A nanobody against Leucine-rich repeat-containing protein 1

Our target is Leucine-rich repeat-containing protein 1 from Trichoplax sp. H2, or possibly a single domain of it. The site spreads across several strands, their neighbouring loops and one side of a helix.

Here is the target sequence: GPLGSTIITSLQRKEGHSLGFSITGGFKQADGQYSGIYISKIAKDSIAAVDGKLSAGDILLKINDESMTNVPHSRAVQMLRSEGKIITIVASRQQ

And here is the starting binder, a nanobody of 126 residues: DVQLVESGGGLVQAGGSLRLSCAASGFTLSKYAMYWGRQAPGKGREWVSGIIGPGGVTAYASSVKGRFTISRDNAKNTLYLQMNNLKPEDTALYYCVKDERDLDDDDFEDEQKLYWGQGTQVTVSS

Here is the predicted structure of the unmutated complex.
């Protein structure tokens, strides 16, 4: 469909290491909804970079089965910092 | 040291077009997520459009999709917003916005840090 390619990946957290990607977005719009959450950057040699499936510009659809399509930035950060060894990311890449 | 200077606003009739520019200095524009925001009279600030990452992925608020186009010229370190088919409800002060997060920042900070320019006024007459 017009939504682009869907990416699904599971990243294993490592103690003392960040996942190695940054997010932006989650801005409140005039209709009270939030703009999308996008990957803004992937750090070289990070967990995310070694996994290789995510890229800057991808829009996050879910983190661990929680939707990211209508949430503020702070909620997305909270989910990325949640407890657990494995974090599952569903994202979309526009063509 | 970071500076964002918007220009290109003005008075235009409904249906018309304007091109906004944002001259950036103190940083390399293409290394950051960049946005246009706006504030209409009596309303809060509203996100309008963004250009994200080195690949330049664009995104738009539903109210402007199909009418507005965000772009950047990396050689001139300048962000643009082409606004077509303007409507009276597009009347607002338009801001260039920089997301200050980079690879070395804490990726999971609760508060997103944004740097806003001073804005350029767009007024659309009916």
């Amino acid at each position: 469909g017009p939504l682009g390619s869907t990416i699904i990946t599971s990243l294993q957290r490592k103690e003392g290491h960040s996942l190695g990607f940054s997010i932006t977005g989650g801005f409140k719009q005039a209709d009270g909804q939030y703009s999308g959450i996008y990957i803004s950057k992937i750090a070289k040699d990070s967990i995310a970079a070694v996994d290789g499936k995510l890229s800057a510009g991808d829009i996050l659809l879910k983190i661990n089965d929680e939707s990211m399509t209508n949430v503020p930035h702070s909620r997305a950060v909270q989910m990325l910092r949640s407890e657990g060894k494995i974090i599952t990311i569903v994202a979309s890449r526009q063509q | 040291d970071v500076q964002l200077v918007e220009s290109g606003g003005g008075l235009v009739q409904a249906g018309g077009s304007l091109r906004l520019s944002c001259a950036a200095s103190g940083f390399t524009l293409s290394k950051y997520a960049m946005y246009w925001g706006r504030q209409a009279p009596g309303k809060g600030r509203e996100w309008v459009s963004g250009i994200i990452g080195p690949g330049g992925v664009t995104a738009y608020a539903s109210s402007v999709k199909g009418r507005f186009t965000i772009s950047r010229d990396n050689a001139k370190n300048t962000l643009y917003l082409q606004m077509n088919n303007l409507k009276p409800e597009d009347t607002a002060l338009y801001y260039c916005v920089k997301d200050e997060r980079d690879l070395d920042d804490d990726d999971f900070e609760d508060e997103q840090k944004l740097y806003w320019g001073q804005g350029t006024q767009v007024t659309v007459s009916s």

All the structures and outcomes we will discuss are computed predictions, plausible but never measured. Residues are numbered sequentially along each chain, without an antibody numbering scheme.

At the outset, the binder's CDR1 and CDR2 loops lie over the target's Thr24, Phe27 and Tyr38, with framework Trp47 alongside. The long, acidic CDR3 reaches the target's Lys41 as well as His73 and Arg81 on its helix. Each mutant is made from the best design so far, which I will call the baseline.

1. We begin with phenylalanine in place of Asp99, a CDR3 residue that hydrogen-bonds to the target's Thr24. If the binder takes this substitution, the complex is predicted to form far less readily, and we keep the starting design. The model cannot place the mutant reliably, so there are no new contacts to inspect. Perhaps a bulky ring does not fit this close to the target's strand.

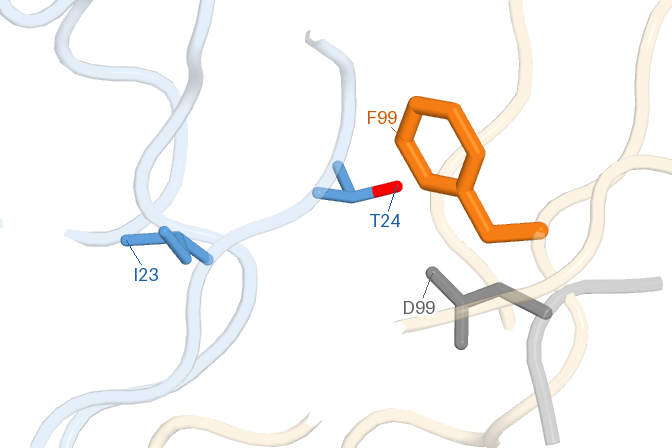
Phenylalanine in place of Asp99 near target Ile23 and Thr24, with the old side chain gray, the new one orange and target residues blue. The close-ups each come from a single predicted structure, whose polar contacts are dashed; the text follows the consensus of the predictions, so the two can differ.

2. Next comes serine in place of Tyr35, in CDR1. The tyrosine hydrogen-bonds to the target's Thr24 and rests against both that residue and Phe27. The mutant's predicted affinity falls sharply, and the baseline stands. Again no trustworthy arrangement emerges. Serine retains a hydroxyl, but it is probably too short to reach the threonine or cover the target's aromatic ring.

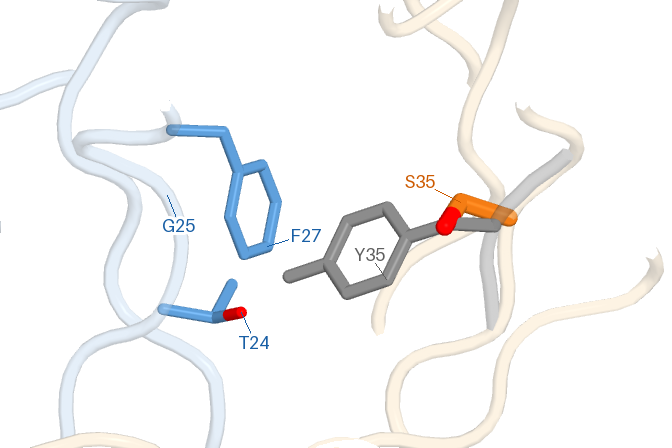
Serine in place of Tyr35, with target Thr24, Gly25 and Phe27.

3. Staying in CDR1, consider asparagine in place of Ala33, whose methyl group sits against the target's Thr24. Per the model, this probably enhances recognition, and the mutant becomes our baseline. The asparagine only grazes target Thr24 and Ser40, but contacts change around it. The binder's Asp105 gains a backbone hydrogen bond to target Lys41, and its Glu46 and Asp110 meet target Gln29 and Val77, respectively. Meanwhile, its Asp99 and Arg101 give up hydrogen bonds to target Thr24 and His73. The benefit may come from this wider resettling.

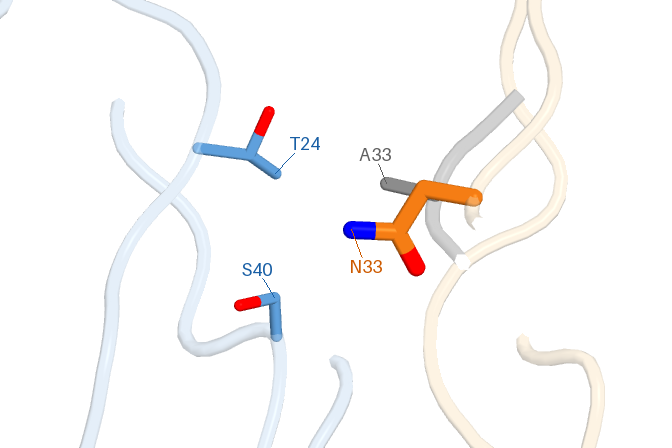
Asparagine in place of Ala33, with target Thr24 and Ser40.

4. Now take tyrosine in place of Asp106, a CDR3 residue that just brushes the target's Lys41. In the modelled complex, this mutant binds less favorably than the baseline, so the aspartate stays. The tyrosine does lie against target Phe21 and hydrogen-bond to its backbone. However, the binder's Asp105 loses its bond to target Lys41, and its Asp110 no longer presses against target Val77 and Arg81. The new contact seems to cost more than it brings.

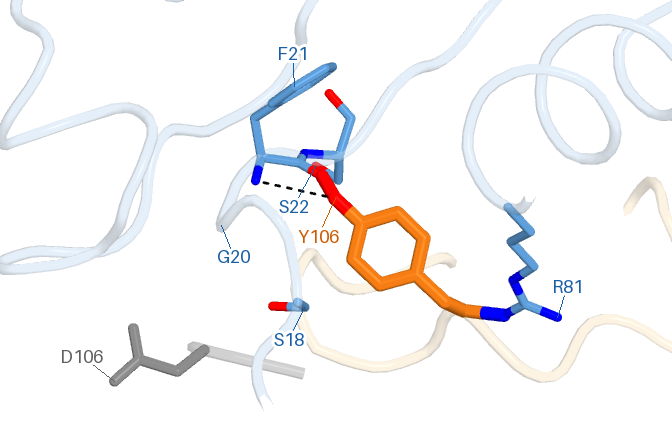
Tyrosine in place of Asp106, with the old binder laid onto the new pose near target Ser18, Gly20, Phe21, Ser22 and Arg81.

5. Further along CDR3 we have isoleucine in place of Phe108. This ring began against the target's Leu19, Leu80 and Arg81, but in the current baseline it lies on Gly20, Phe21, Ser22 and Ala43. With this substitution, the binder is predicted to end up binding far better, and we carry it forward. Isoleucine covers the same patch. Nearby, the binder's Asp105 gains a salt bridge to target Lys41, while its Asp106 meets target Ala43 and hydrogen-bonds to the backbone of Lys44. A more compact hydrophobic side chain plausibly lets the loop settle closer.

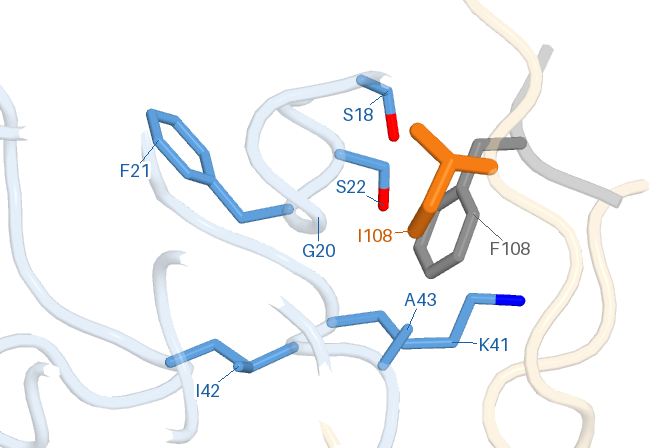
Isoleucine in place of Phe108, with target Gly20, Phe21, Ser22, Lys41 and Ala43.

6. We turn to CDR2, with histidine in place of Val57, which touches the target's Tyr38 and Gly57. This mutant's computed binding underperforms the baseline, and we keep valine. Histidine holds on to the glycine but loses the tyrosine. Although the binder's Trp47 gains a backbone hydrogen bond to target Gln29, CDR3 loses its new salt bridge to target Lys41 and its bond to Lys44. A small nonpolar side chain may simply sit better against the tyrosine ring.

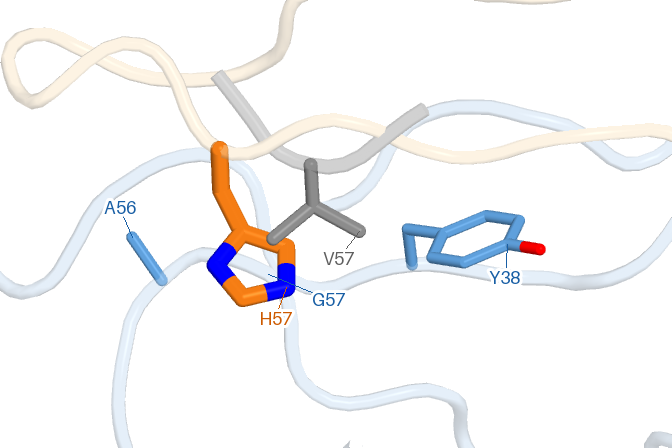
Histidine in place of Val57, with target Tyr38, Ala56 and Gly57.

7. What about threonine in place of Ile108, the CDR3 residue covering the target's Gly20, Phe21, Ser22 and Ala43? If the binder makes this exchange, the complex is expected to form less readily, so isoleucine remains. Threonine reaches only Gly20 and Phe21 of that patch, and the binder's Asp106 comes away from target Ala43 and Lys44. Both side chains branch at the beta carbon, which suggests that isoleucine's extra length and nonpolar surface matter.

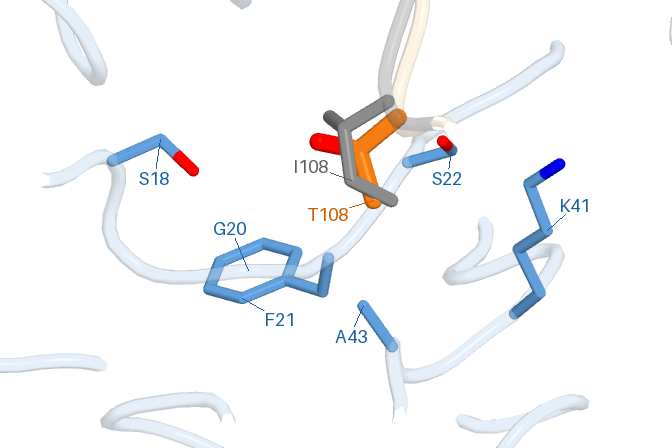
Threonine in place of Ile108, with target Gly20, Phe21, Ser22 and Ala43.

8. Next is phenylalanine in place of Leu103, a CDR3 residue now resting on the target's Ser40. Predicted affinity decreases, and the baseline is unchanged. The ring makes only glancing contact with target Ser40 and Lys41. The binder also loses the salt bridge from Asp105, along with Asp106's contacts to target Ala43 and the Lys44 backbone. Leucine's shape apparently helps seat this stretch of the loop.

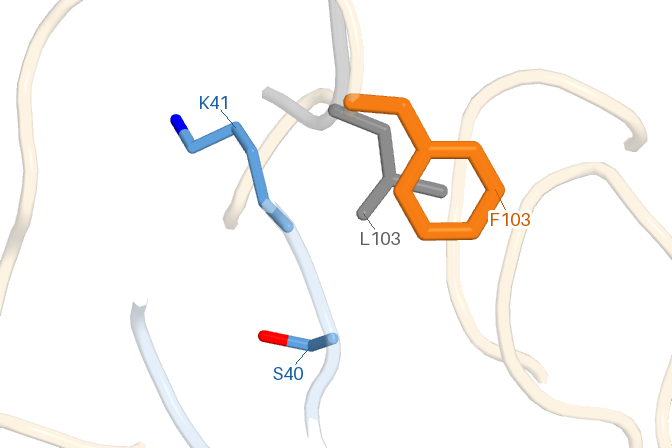
Phenylalanine in place of Leu103, with target Ser40 and Lys41.

9. Back in CDR1, we have aspartate in place of Asn33, which lightly touches the target's Thr24 and Ser40. According to the model, this probably leaves recognition about as it was, and we continue with asparagine. Aspartate makes the same faint contacts. The binder's Ile108 picks up target Lys41, while its Gln112 loses a hydrogen bond to the backbone of target Gly25. In this setting, the position seems indifferent to the added charge.

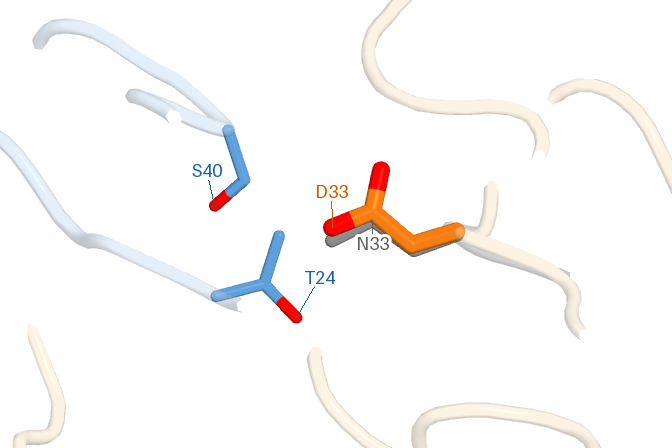
Aspartate in place of Asn33, with target Thr24 and Ser40.

10. This mutant combines arginine in place of Pro54, in CDR2, with serine in place of Asp107 and phenylalanine in place of Ile108, in CDR3. The proline touches target Ala56, the aspartate's backbone bonds to target Lys41, and the isoleucine covers the patch around target Phe21. In the computed complex, the mutant binds less favorably than the baseline, and we set it aside. Arginine finds no lasting partner, while the other newcomers preserve their predecessors' contacts. The bonds that the binder's Asp105 and Asp106 gained with isoleucine disappear. That fits our earlier comparison at position 108, though the other substitutions may contribute.

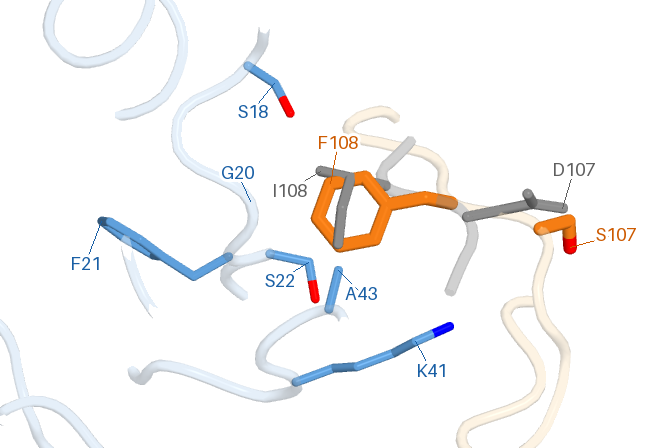
Phenylalanine in place of Ile108 and serine in place of Asp107, with target Gly20, Phe21, Ser22, Lys41 and Ala43.

11. Here we have isoleucine in place of Leu29, in CDR1, with glutamate in place of Arg101 and phenylalanine in place of Glu109, in CDR3. The leucine makes no stable target contact, the arginine hydrogen-bonds to the backbone of target Ile23, and the old glutamate skims target Ser22. As for this combination, the binder ends up binding better in the prediction, and all three substitutions enter the baseline. Neither Ile29 nor Phe109 steadily engages the target. Glu101, however, hydrogen-bonds to target Ser22 and Ser40 and forms a salt bridge with Lys41. The binder's Asn33 now bonds to target Ser40 too, and its Trp47 pairs backbone to backbone with target Lys28. An acid beside the lysine is an attractive explanation, but no mutant tests it alone.

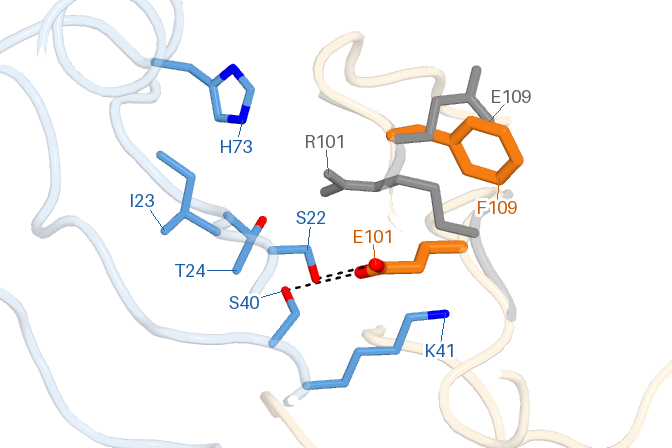
Glutamate in place of Arg101 and phenylalanine in place of Glu109, with target Ser22, Ile23, Ser40 and Lys41.

12. Now consider aspartate in place of Leu103, the CDR3 residue lying against the target's Ser40. The mutant's predicted binding falls far short of the baseline, so leucine stays. Aspartate does form a salt bridge with target Lys41. But hydrogen bonds vanish between binder Asn33 and target Ser40, binder Glu101 and target Ser22, and the binder's Asp102 backbone and target Lys41. Trading leucine's shape for another charge in an already acidic loop probably disturbs this network.

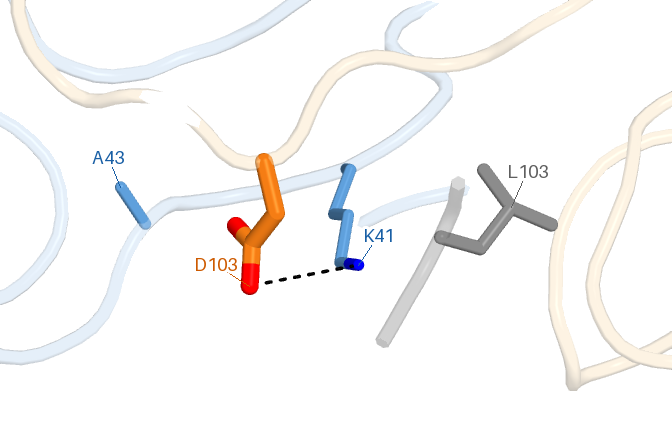
Aspartate in place of Leu103, with the old binder laid onto the new pose near target Lys41 and Ala43.

13. In CDR2, take methionine in place of Ile52, which nestles against the target's Thr24 and Tyr38. With this substitution, the complex is predicted to form less readily, and we retain isoleucine. Methionine touches the same residues, and the only loss is the packing of binder Asp106 against target Lys44. The contacts do not really explain this result.

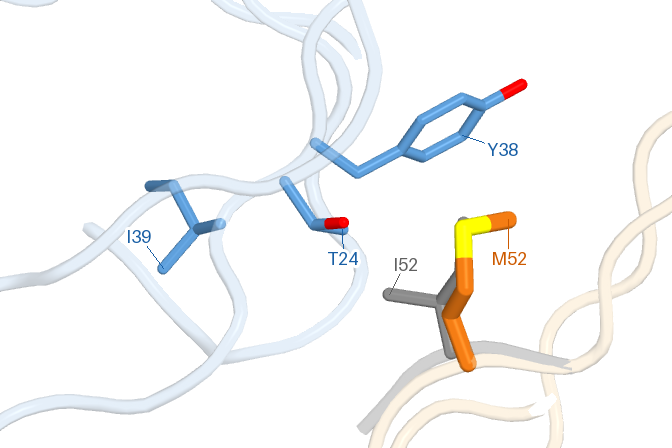
Methionine in place of Ile52, with target Thr24, Tyr38 and Ile39.

14. We return to CDR1 for arginine in place of Tyr35, which bonds to the target's Thr24 and leans on Phe27. Computed affinity decreases, and the tyrosine is kept. Arginine still lies against target Phe27 but makes no hydrogen bond to Thr24, and the binder's Gln112 loses its own contacts with both. A backbone bond gained between binder Asp110 and target His73 apparently cannot compensate. A flexible, charged chain seems a poor stand-in for a rigid ring tipped with a hydroxyl.

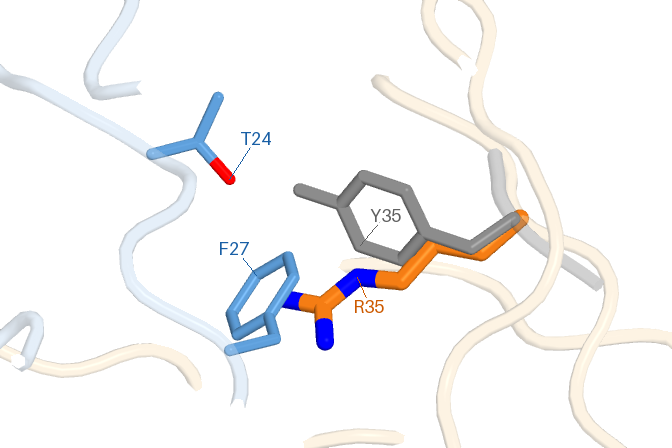
Arginine in place of Tyr35, with target Thr24 and Phe27.

15. The next mutant has lysine in place of Tyr35, phenylalanine in place of Leu103 and leucine in place of Ile108. On the target, the CDR1 tyrosine contacts Thr24 and Phe27, while the CDR3 leucine touches Ser40 and the isoleucine covers the Phe21 patch and Lys41. Per the model, these changes probably impair recognition severely, and none is kept. In the binder, Lys35 retains only the aromatic contact, Phe103 scarcely reaches the target, and Leu108 keeps isoleucine's partners. Its Asn33 loses the bond to target Ser40, and its Glu101 loses the salt bridge. Earlier mutants cast suspicion on positions 35 and 103, but we cannot apportion the loss.

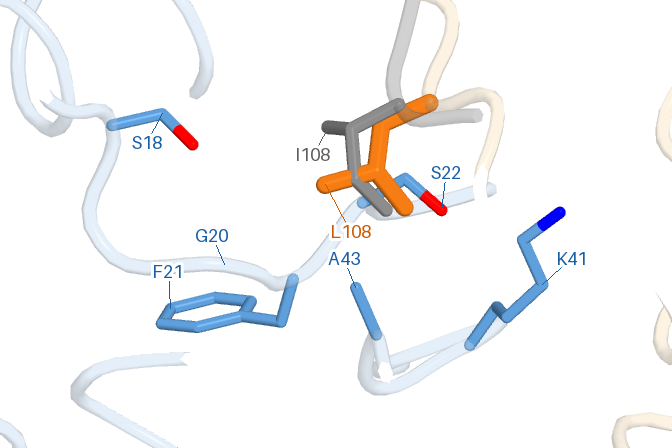
Leucine in place of Ile108, with target Gly20, Phe21, Ser22, Lys41 and Ala43.

16. Now each CDR changes, with serine in place of Asn33, tyrosine in place of Ile52 and asparagine in place of Gln112. On the target, the old asparagine bonds to Ser40, the isoleucine touches Thr24 and Tyr38, and the glutamine bonds to Thr24 while resting on Phe27 and His73. When modelled with the target, this mutant binds far less favorably, and the baseline holds. No dependable structure results. Shorter polar side chains might miss their partners, and tyrosine might crowd the strand, but these remain guesses.

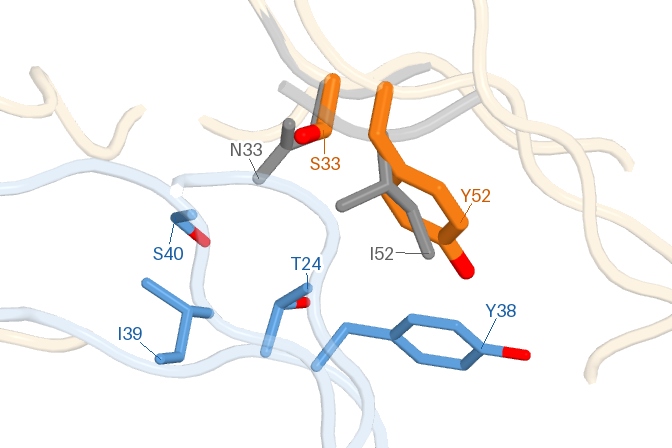
Tyrosine in place of Ile52 and serine in place of Asn33, with the mutant laid onto the earlier design's pose near target Thr24, Tyr38, Ile39 and Ser40.

17. Within CDR3, consider glutamine in place of Glu101, serine in place of Asp102 and proline in place of Ile108. The glutamate engages target Ser22, Ser40 and Lys41, the aspartate's backbone bonds to that lysine, and the isoleucine covers the target's Phe21 patch. With this set, the binder is expected to end up binding worse, so we leave it behind. The nanobody shifts, its Gln101 and Ser102 find no consistent partners, and its Pro108 makes a backbone bond to target Arg81. The binder's Leu103 and Asp106 pick up bonds to target Lys41, seemingly without making up the difference. The individual effects cannot be separated.

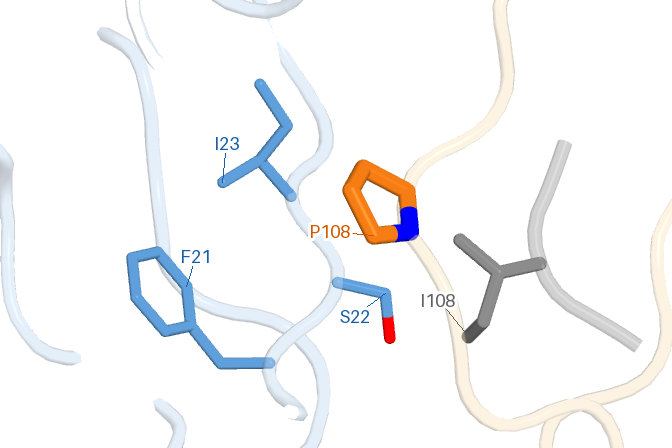
Proline in place of Ile108, with the old binder laid onto the new pose near target Phe21, Ser22 and Ile23.

The best design overall is therefore mutant 11. It carries isoleucine in place of Leu29, asparagine in place of Ala33, glutamate in place of Arg101, isoleucine in place of Phe108 and phenylalanine in place of Glu109. It is predicted to bind far better than the starting nanobody, and its interface is modelled with confidence.

Here is its sequence: DVQLVESGGGLVQAGGSLRLSCAASGFTISKYNMYWGRQAPGKGREWVSGIIGPGGVTAYASSVKGRFTISRDNAKNTLYLQMNNLKPEDTALYYCVKDEEDLDDDDIFDEQKLYWGQGTQVTVSS

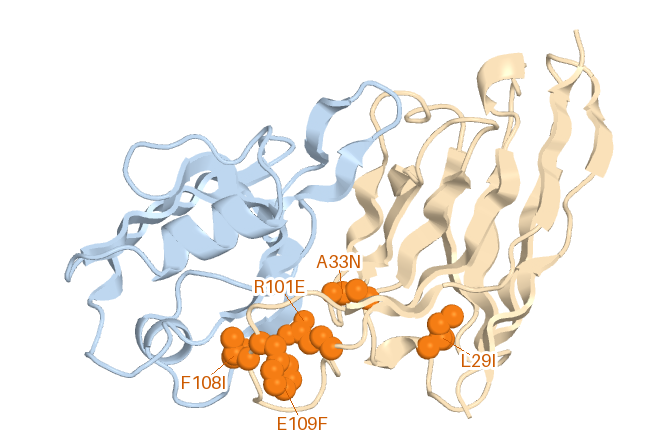
The whole final complex, with the target pale blue, the binder pale orange and the side chains that differ from the start as orange spheres.

So what does this target want from a binder? Around its Thr24, Phe27 and Tyr38, the predictions favor close packing with well-placed hydrogen bonds. On the binder, that means tyrosine at 35 and branched nonpolar residues, isoleucine at 52 and valine at 57, supported by Trp47 and Gln112. A modest polar side chain, such as asparagine, suits position 33.

Around the target's Ser22, Ser40 and Lys41, the predictions favor an acidic CDR3 seated by aliphatic side chains. The binder's Glu101, Asp105 and Asp106 supply polar contacts, although the glutamate's benefit is inferred from combined substitutions. Leucine is preferred at 103 and isoleucine at 108, the latter giving the largest predicted gain from a single substitution.

The predictions argue against aromatic rings at binder positions 99, 103, 106 and 108, against polar replacements at 57, 103 and 108, and against giving up Tyr35. They also caution us that a new hydrogen bond or salt bridge can be a poor bargain when the neighbouring contacts are lost with it.